A minibinder against a hydrolase from a Lentisphaerota bacterium

The starting design was a 67-residue minibinder that laid two helices against a loop-rich patch on a hydrolase from a Lentisphaerota bacterium. All structures and binding outcomes described here were computed, and none was measured experimentally.

Target sequence: MIIPEIENSIFMLVDVQEKLLPAMNNAAGCLDRNRILLKSAAELGIKVIASEQYPQGLGGTVEELKNLFCPDWTVVEKNTFSCFGAEPFVAELKNSAARNLFISGIESHVCVLQTALDARDDYQVFVISDAVTSRKAEDYTTALQTMRQNGIQVISTESILFMLMRSSKHQAFKAISKLIR

Starting binder sequence: SGVPPIDAALVRSAVRDMRAHSRRKIAESGGKERAAIEREFQGFVNFVQVLFGLTEDQMAELVREAQ

The two are predicted to dock like this:
């Protein structure tokens, strides 16, 4: 594992949608961790790319998260499980300086897992364990184990944010620490 | 009946909204893109059926209701 740098990192928010999130185990906890990630991305200047599965049917990204979007963050619609099946998503990554992808959202064992597996050959991939979930706890737990066995870094919200800041001297440290607690 | 209780209203709403969207797109194209739009709707139906664990009969009923 190479410790990630802010300038070559992108956060991916996978399918945290109005008609999907309420069906998830630990929906409230997953939402709270993603709120922290998005606010922290804004503080750190890290780009967010969100995906939405069939948003015309399943709704868009939940309003609490969408309201936190910076103007340069993007939303990509998809009808595949992996985000890499969406050409606009692939094109955006290729046009970026990204080397590290931090993946959160739903479901851990479907869209999150398949996106992480597709990304691992070209990027260092982190799946944020307290910011992903599934409808069933068993699927969530198994997905994280599969990720670990496949070269995907499984790490908590606090750990990745402190890893990106490197030091309590970082100008965003106090602000981000208040979000986490 | 037969749709899991926690998800019943969400799934019905999702199918209704997606069908309405598909119908609008067909109308806007003057019918020219009907086959492609129906194929997209079927992809959505398949996704929702698997994700929410619906039987063929449950899914067929929700699609019928959204006509």
């Amino acid at each position: 594992m190479i410790i990630p740098e802010i300038e070559n990192s992108i956060f991916m928010l996978v399918d945290v949608q109005e008609k999907l999130l309420p069906a998830m185990n630990n929906a409230a906890g997953c939402l709270d961790r993603n709120r922290i990630l998005l606010k922290s991305a804004a503080e750190l200047g890290i780009k967010v790319i969100a995906s939405e599965q069939y948003p015309q049917g399943l709704g868009g990204t939940v309003e609490e998260l969408k309201n936190l979007f910076c103007p340069d963050w993007t939303v990509v619609e998809k009808n595949t499980f992996s985000c890499f099946g969406a050409e606009p998503f692939v094109a955006e990554l290729k046009n970026s300086a990204a080397r590290n992808l931090f993946i959160s959202g739903i479901e851990s064992h479907v869209c999150v897992l398949q996106t992480a597996l597709d990304a691992r050959d070209d990027y260092q991939v982190f799946v944020i364990s307290d910011a992903v979930t599934s409808r069933k706890a068993e699927d969530y737990t198994t997905a994280l184990q599969t990720m670990r066995q496949n070269g995907i870094q499984v790490i908590s919200t606090e750990s990745i944010l402190f890893m990106l800041m490197r030091s309590s001297k970082h100008q965003a440290f106090k602000a981000i620490s208040k979000l986490i607690r | 009946s037969g749709v899991p209780p926690i998800d019943a209203a969400l799934v019905r709403s999702a199918v209704r909204d997606m069908r309405a969207h598909s119908r609008r797109k067909i109308a806007e194209s003057g019918g020219k893109e009907r086959a492609a739009i129906e194929r997209e709707f079927q992809g959505f139906v398949n996704f929702v059926q698997v994700l929410f664990g619906l039987t063929e009969d449950q899914m067929a009923e929700l699609v019928r209701e959204a006509q």

On the binder's first helix, L10, S13 and D17 gathered around target K19, while M18 and H21 lay against target Q56. On the second, binder F44 and F47 flanked target Y54, and binder L51 and F52 reached target E107 and L20, respectively. Each round tested one mutation on the running best, initially this design.

The first round tried I6V, which was predicted to be binding-neutral. Neither isoleucine nor the smaller valine kept a steady contact with the target from this first-helix position. The mutation was not kept.

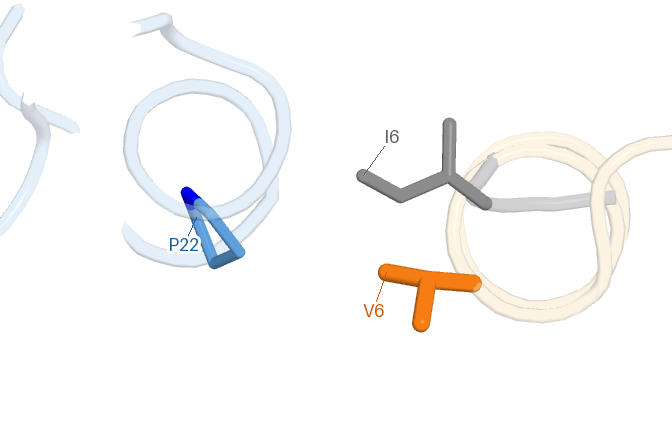
I6V near target P22, with the old side chain in gray, the new one in orange and target residues in blue. Throughout, dashed lines are the polar contacts of just the one model drawn; the text counts only contacts that most of the models share.

With V45L, predicted binding held steady. This second-helix residue had no lasting contact with the target before or after gaining a carbon, and valine stayed.

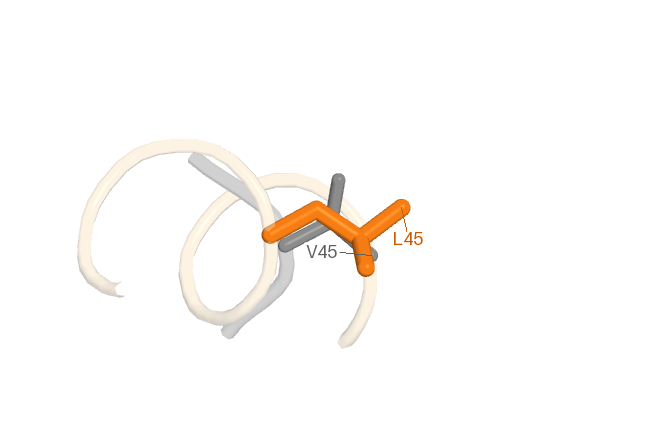
V45L, with no target residue close enough to be drawn.

After M18Q, the binder was expected to hold the target about as tightly as the running best. Methionine had rested against target Q56 and G57, whereas glutamine touched G57 and hydrogen-bonded to its backbone. The new bond may have offset the lost packing, and methionine was retained.

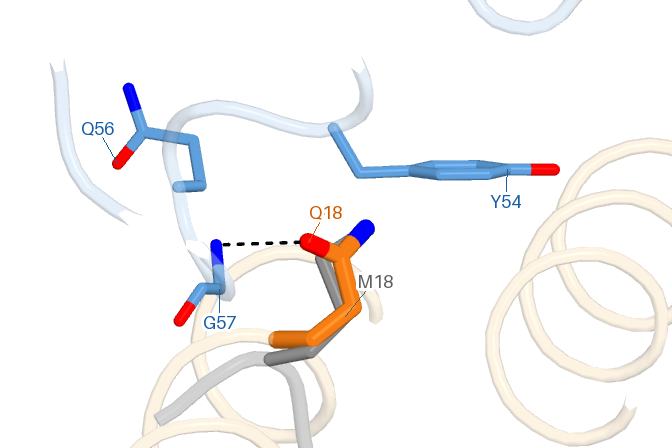
M18Q beside target Y54, Q56 and G57.

With L51H, the binder was modelled to grip the target better. Leucine had leaned on target E107 and made a backbone hydrogen bond to target R135. Histidine kept the E107 contact and added target L20. The neighboring binder F52 now made a backbone bond to R135 and reached target A23, while binder S13 settled against target K19. A polar ring plausibly suited this mix of charged and nonpolar surface. L51H entered the running best.

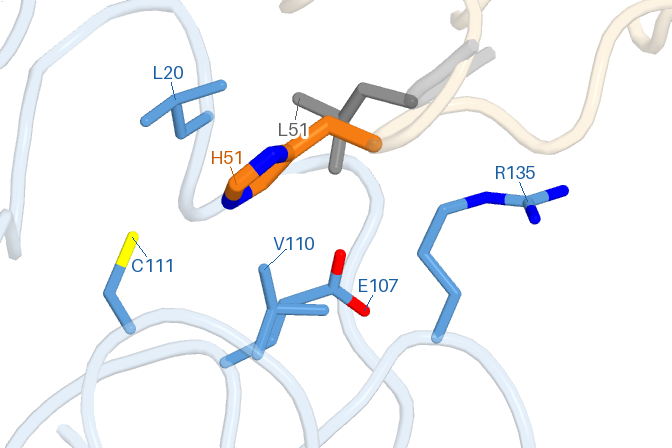
L51H among target L20, E107, V110, C111 and R135.

The D17E variant showed greatly reduced predicted binding. Aspartate had formed a salt bridge with target K19, but glutamate only grazed target K19, Q56 and G57. Binder F52 also lost its contacts with target A23 and R135. Since the charge was unchanged, the extra methylene probably carried the carboxylate out of position. Aspartate stayed.

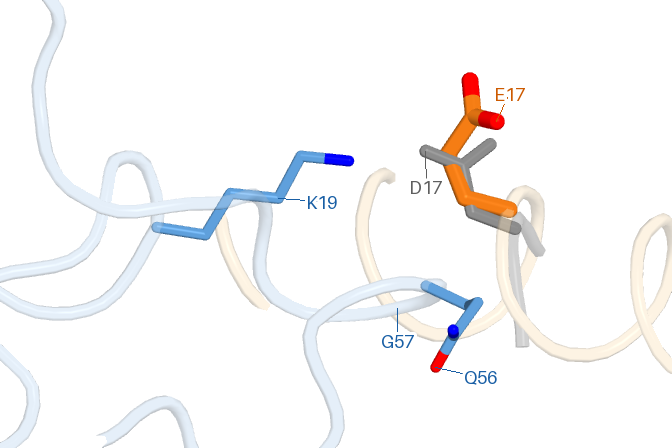
D17E beside target K19, Q56 and G57.

For this binder, D7E was predicted to help binding. In the running best, this first-helix aspartate formed a salt bridge with target R135. Glutamate preserved it, and binder L10 gained a contact with target A23. The longer side chain may have let the helix settle more closely while still reaching the arginine. D7E was carried forward alongside L51H.

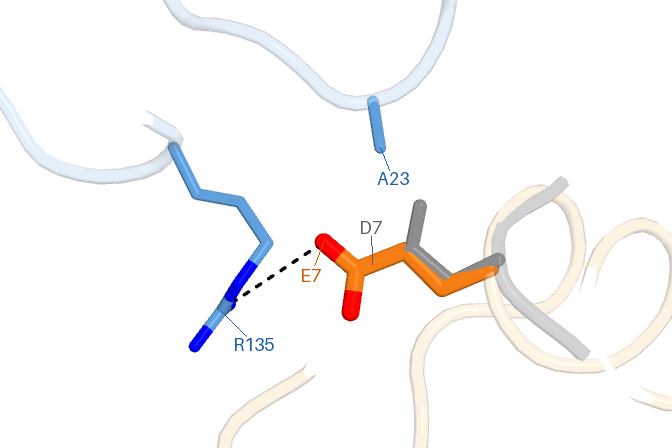
D7E near target A23 and R135.

With L10M, computed binding weakened. Leucine had nestled against target K19, P22 and A23. Methionine exchanged A23 for target L20, and binder S13 lost its backbone hydrogen bond to K19. The flexible, unbranched chain seemed to fit this surface less well, and leucine was kept.

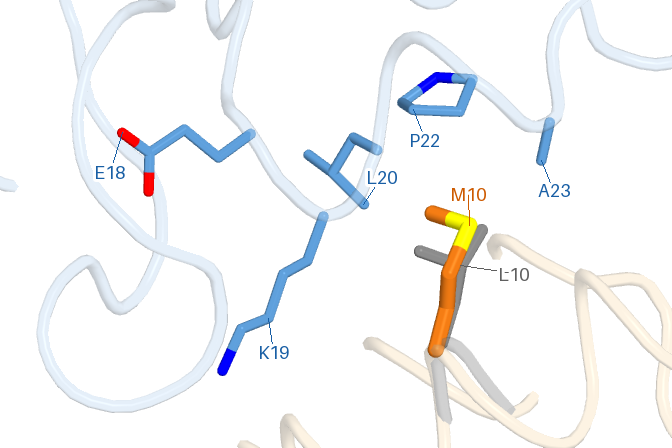
L10M among target E18, K19, L20, P22 and A23.

E40I left the binder's expected hold on the target about the same. Glutamate had only brushed target Y54, and isoleucine did likewise, apparently gaining little from its hydrophobicity. The running best was unchanged.

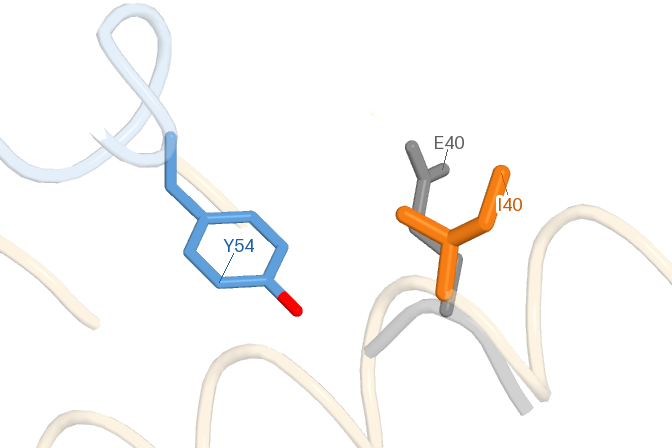
E40I near target Y54.

With R24Q, the binder was modelled to grip the target about as well as before. Arginine had made glancing contact with target Q56 from the first helix, and glutamine made no steady contact. The positive charge seemed to contribute little, and the mutation was set aside.

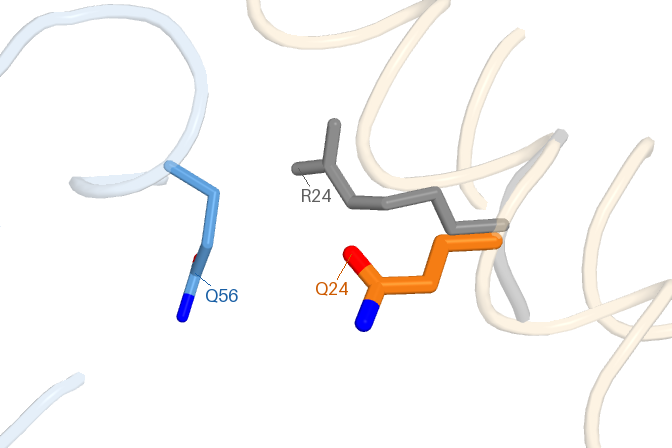
R24Q near target Q56.

The L10A variant showed a large drop in predicted binding. Alanine still touched target K19 but no longer reached P22 or A23. Binder S13 lost its packing and backbone bond with K19, and binder F52 lost its backbone bond to target R135. These wider losses suggested that leucine, which was retained, helped seat both helices.

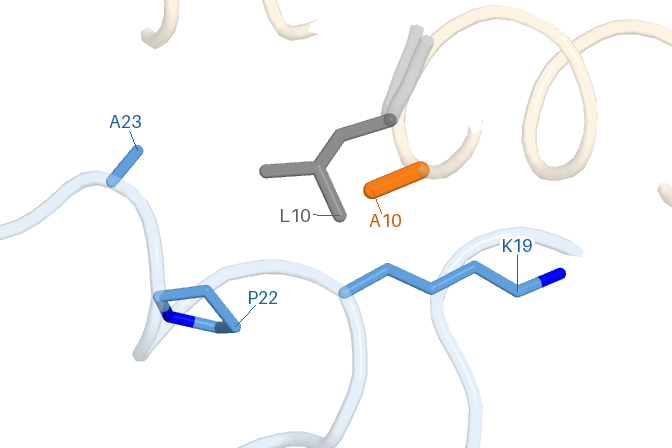
L10A beside target K19, P22 and A23.

For this binder, F47D was predicted to hinder binding severely. Phenylalanine had lain among target Q53, Y54, L58 and F81. With aspartate, the binder could not be placed with confidence, so its contacts could not be read. Burying a charge against these largely nonpolar neighbors was a likely cost, and the mutation was discarded.

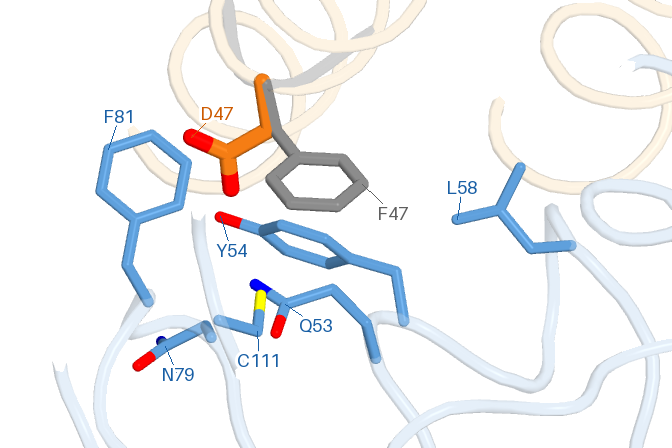
F47D, laid onto the earlier design's pose, among target Q53, Y54, L58, N79, F81 and C111.

With L10T, computed binding weakened sharply. Of leucine's partners, threonine kept target K19 and lost P22 and A23, while binder S13 again gave up its packing and backbone bond with K19. Threonine was probably too short, and perhaps too polar, to replace leucine, which stayed.

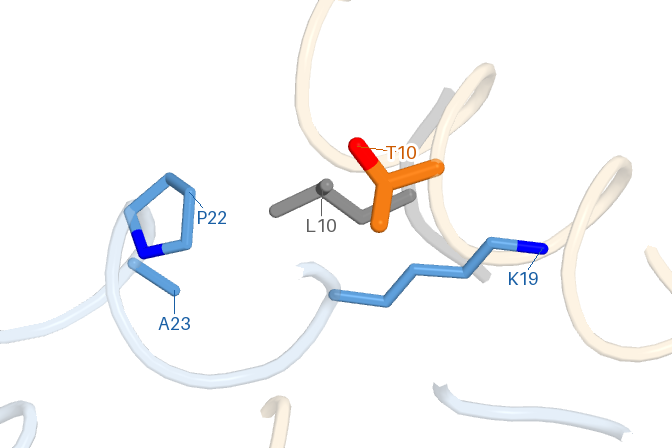
L10T beside target K19, P22 and A23.

After L10I, the binder was expected to hold the target more loosely. Isoleucine also touched only target K19, and binder S13 no longer rested against that lysine. Isoleucine matches leucine in size but branches nearer the backbone, so shape appeared to matter as well as hydrophobic bulk. Leucine remained.

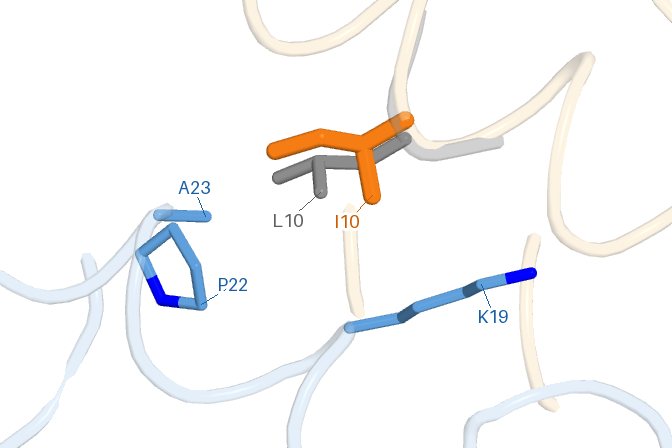
L10I beside target K19, P22 and A23.

With D17H, the binder was modelled to grip the target worse. The salt bridge to target K19 gave way to faint contacts with target K19, Q56 and G57, and binder S13 lost its backbone bond to K19. Together with D17E, this suggested a need for both negative charge and short reach. Aspartate was kept.

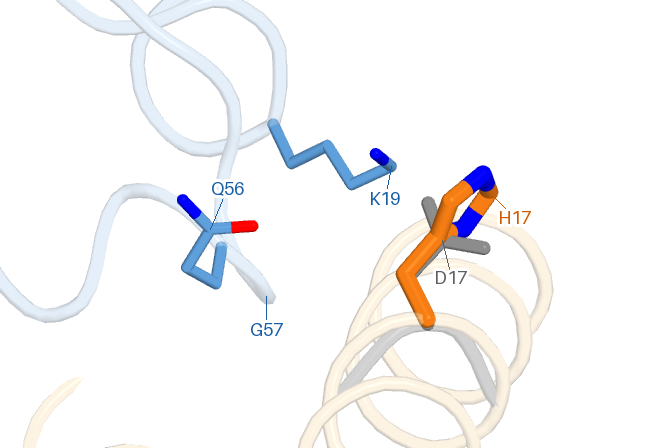
D17H beside target K19, Q56 and G57.

The F47T variant showed improved predicted binding. Threonine kept target Q53 and Y54 but gave up L58 and F81. Binder H51 gained a hydrogen bond to Q53 and a contact with target V110, although it stopped packing against target E107, and binder E7 lost its salt bridge with target R135. A small, uncharged residue may have made room for the histidine to settle without the penalty of aspartate's charge. F47T joined the running best.

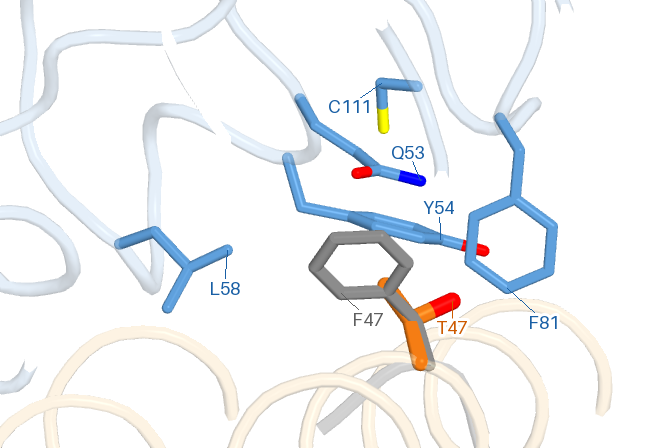
F47T among target Q53, Y54, L58, F81 and C111.

For this binder, H21Y was predicted to be binding-neutral. Tyrosine lay against target Q56 just as histidine had, so either ring seemed to serve. The mutation was not adopted.

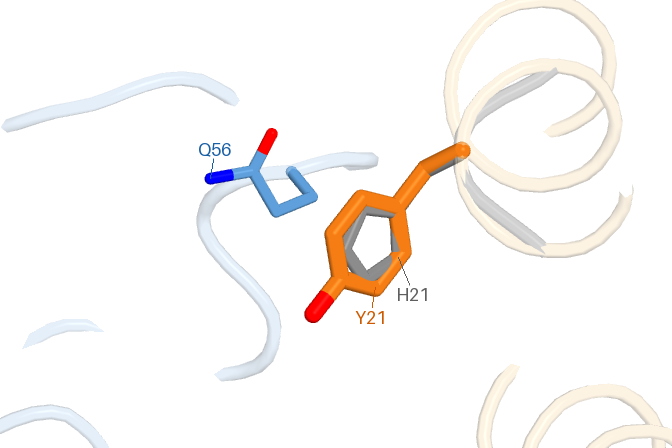
H21Y beside target Q56.

The best design overall was D7E/F47T/L51H. It was predicted to bind far better than the starting design, with a confidently modelled interface.

Final binder sequence: SGVPPIEAALVRSAVRDMRAHSRRKIAESGGKERAAIEREFQGFVNTVQVHFGLTEDQMAELVREAQ

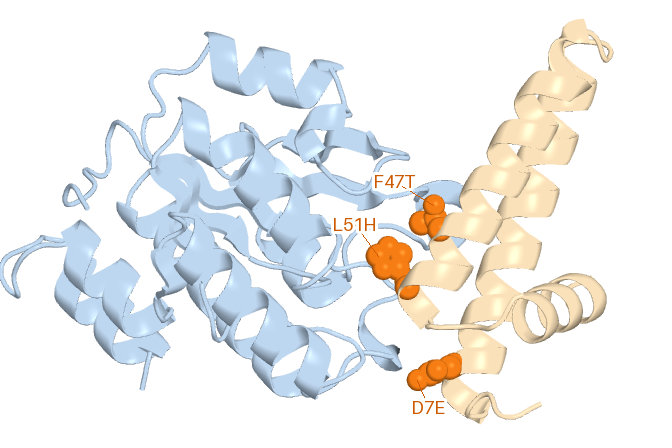
The whole final complex, with the target in pale blue, the binder in pale orange and the side chains that differ from the start as orange spheres.

On the first helix, the predictions favored a close fit around target K19. Binder position 10 needed leucine to span target K19, P22 and A23, and position 17 needed aspartate to pair with the lysine, with binder S13 hydrogen-bonding to it in between. Glutamate was preferred to aspartate at binder position 7, although its salt bridge did not persist in the final design.

On the second helix, the predictions favored a small, uncharged threonine at binder position 47, against target Q53 and Y54, and histidine at position 51. In the final design that histidine touched target L20 and V110, hydrogen-bonded to target Q53 and E107, and made a backbone bond to target R135. Binder F44, V50 and F52 supplied nonpolar contacts with target Y54, F81 and L20, respectively, though alternatives there went untested.

The mutations tried at binder positions 6, 18, 21, 24, 40 and 45 made little predicted difference. What the predictions disfavored was a smaller or differently shaped residue at binder position 10, a longer acid or a histidine at position 17, and aspartate's negative charge at position 47.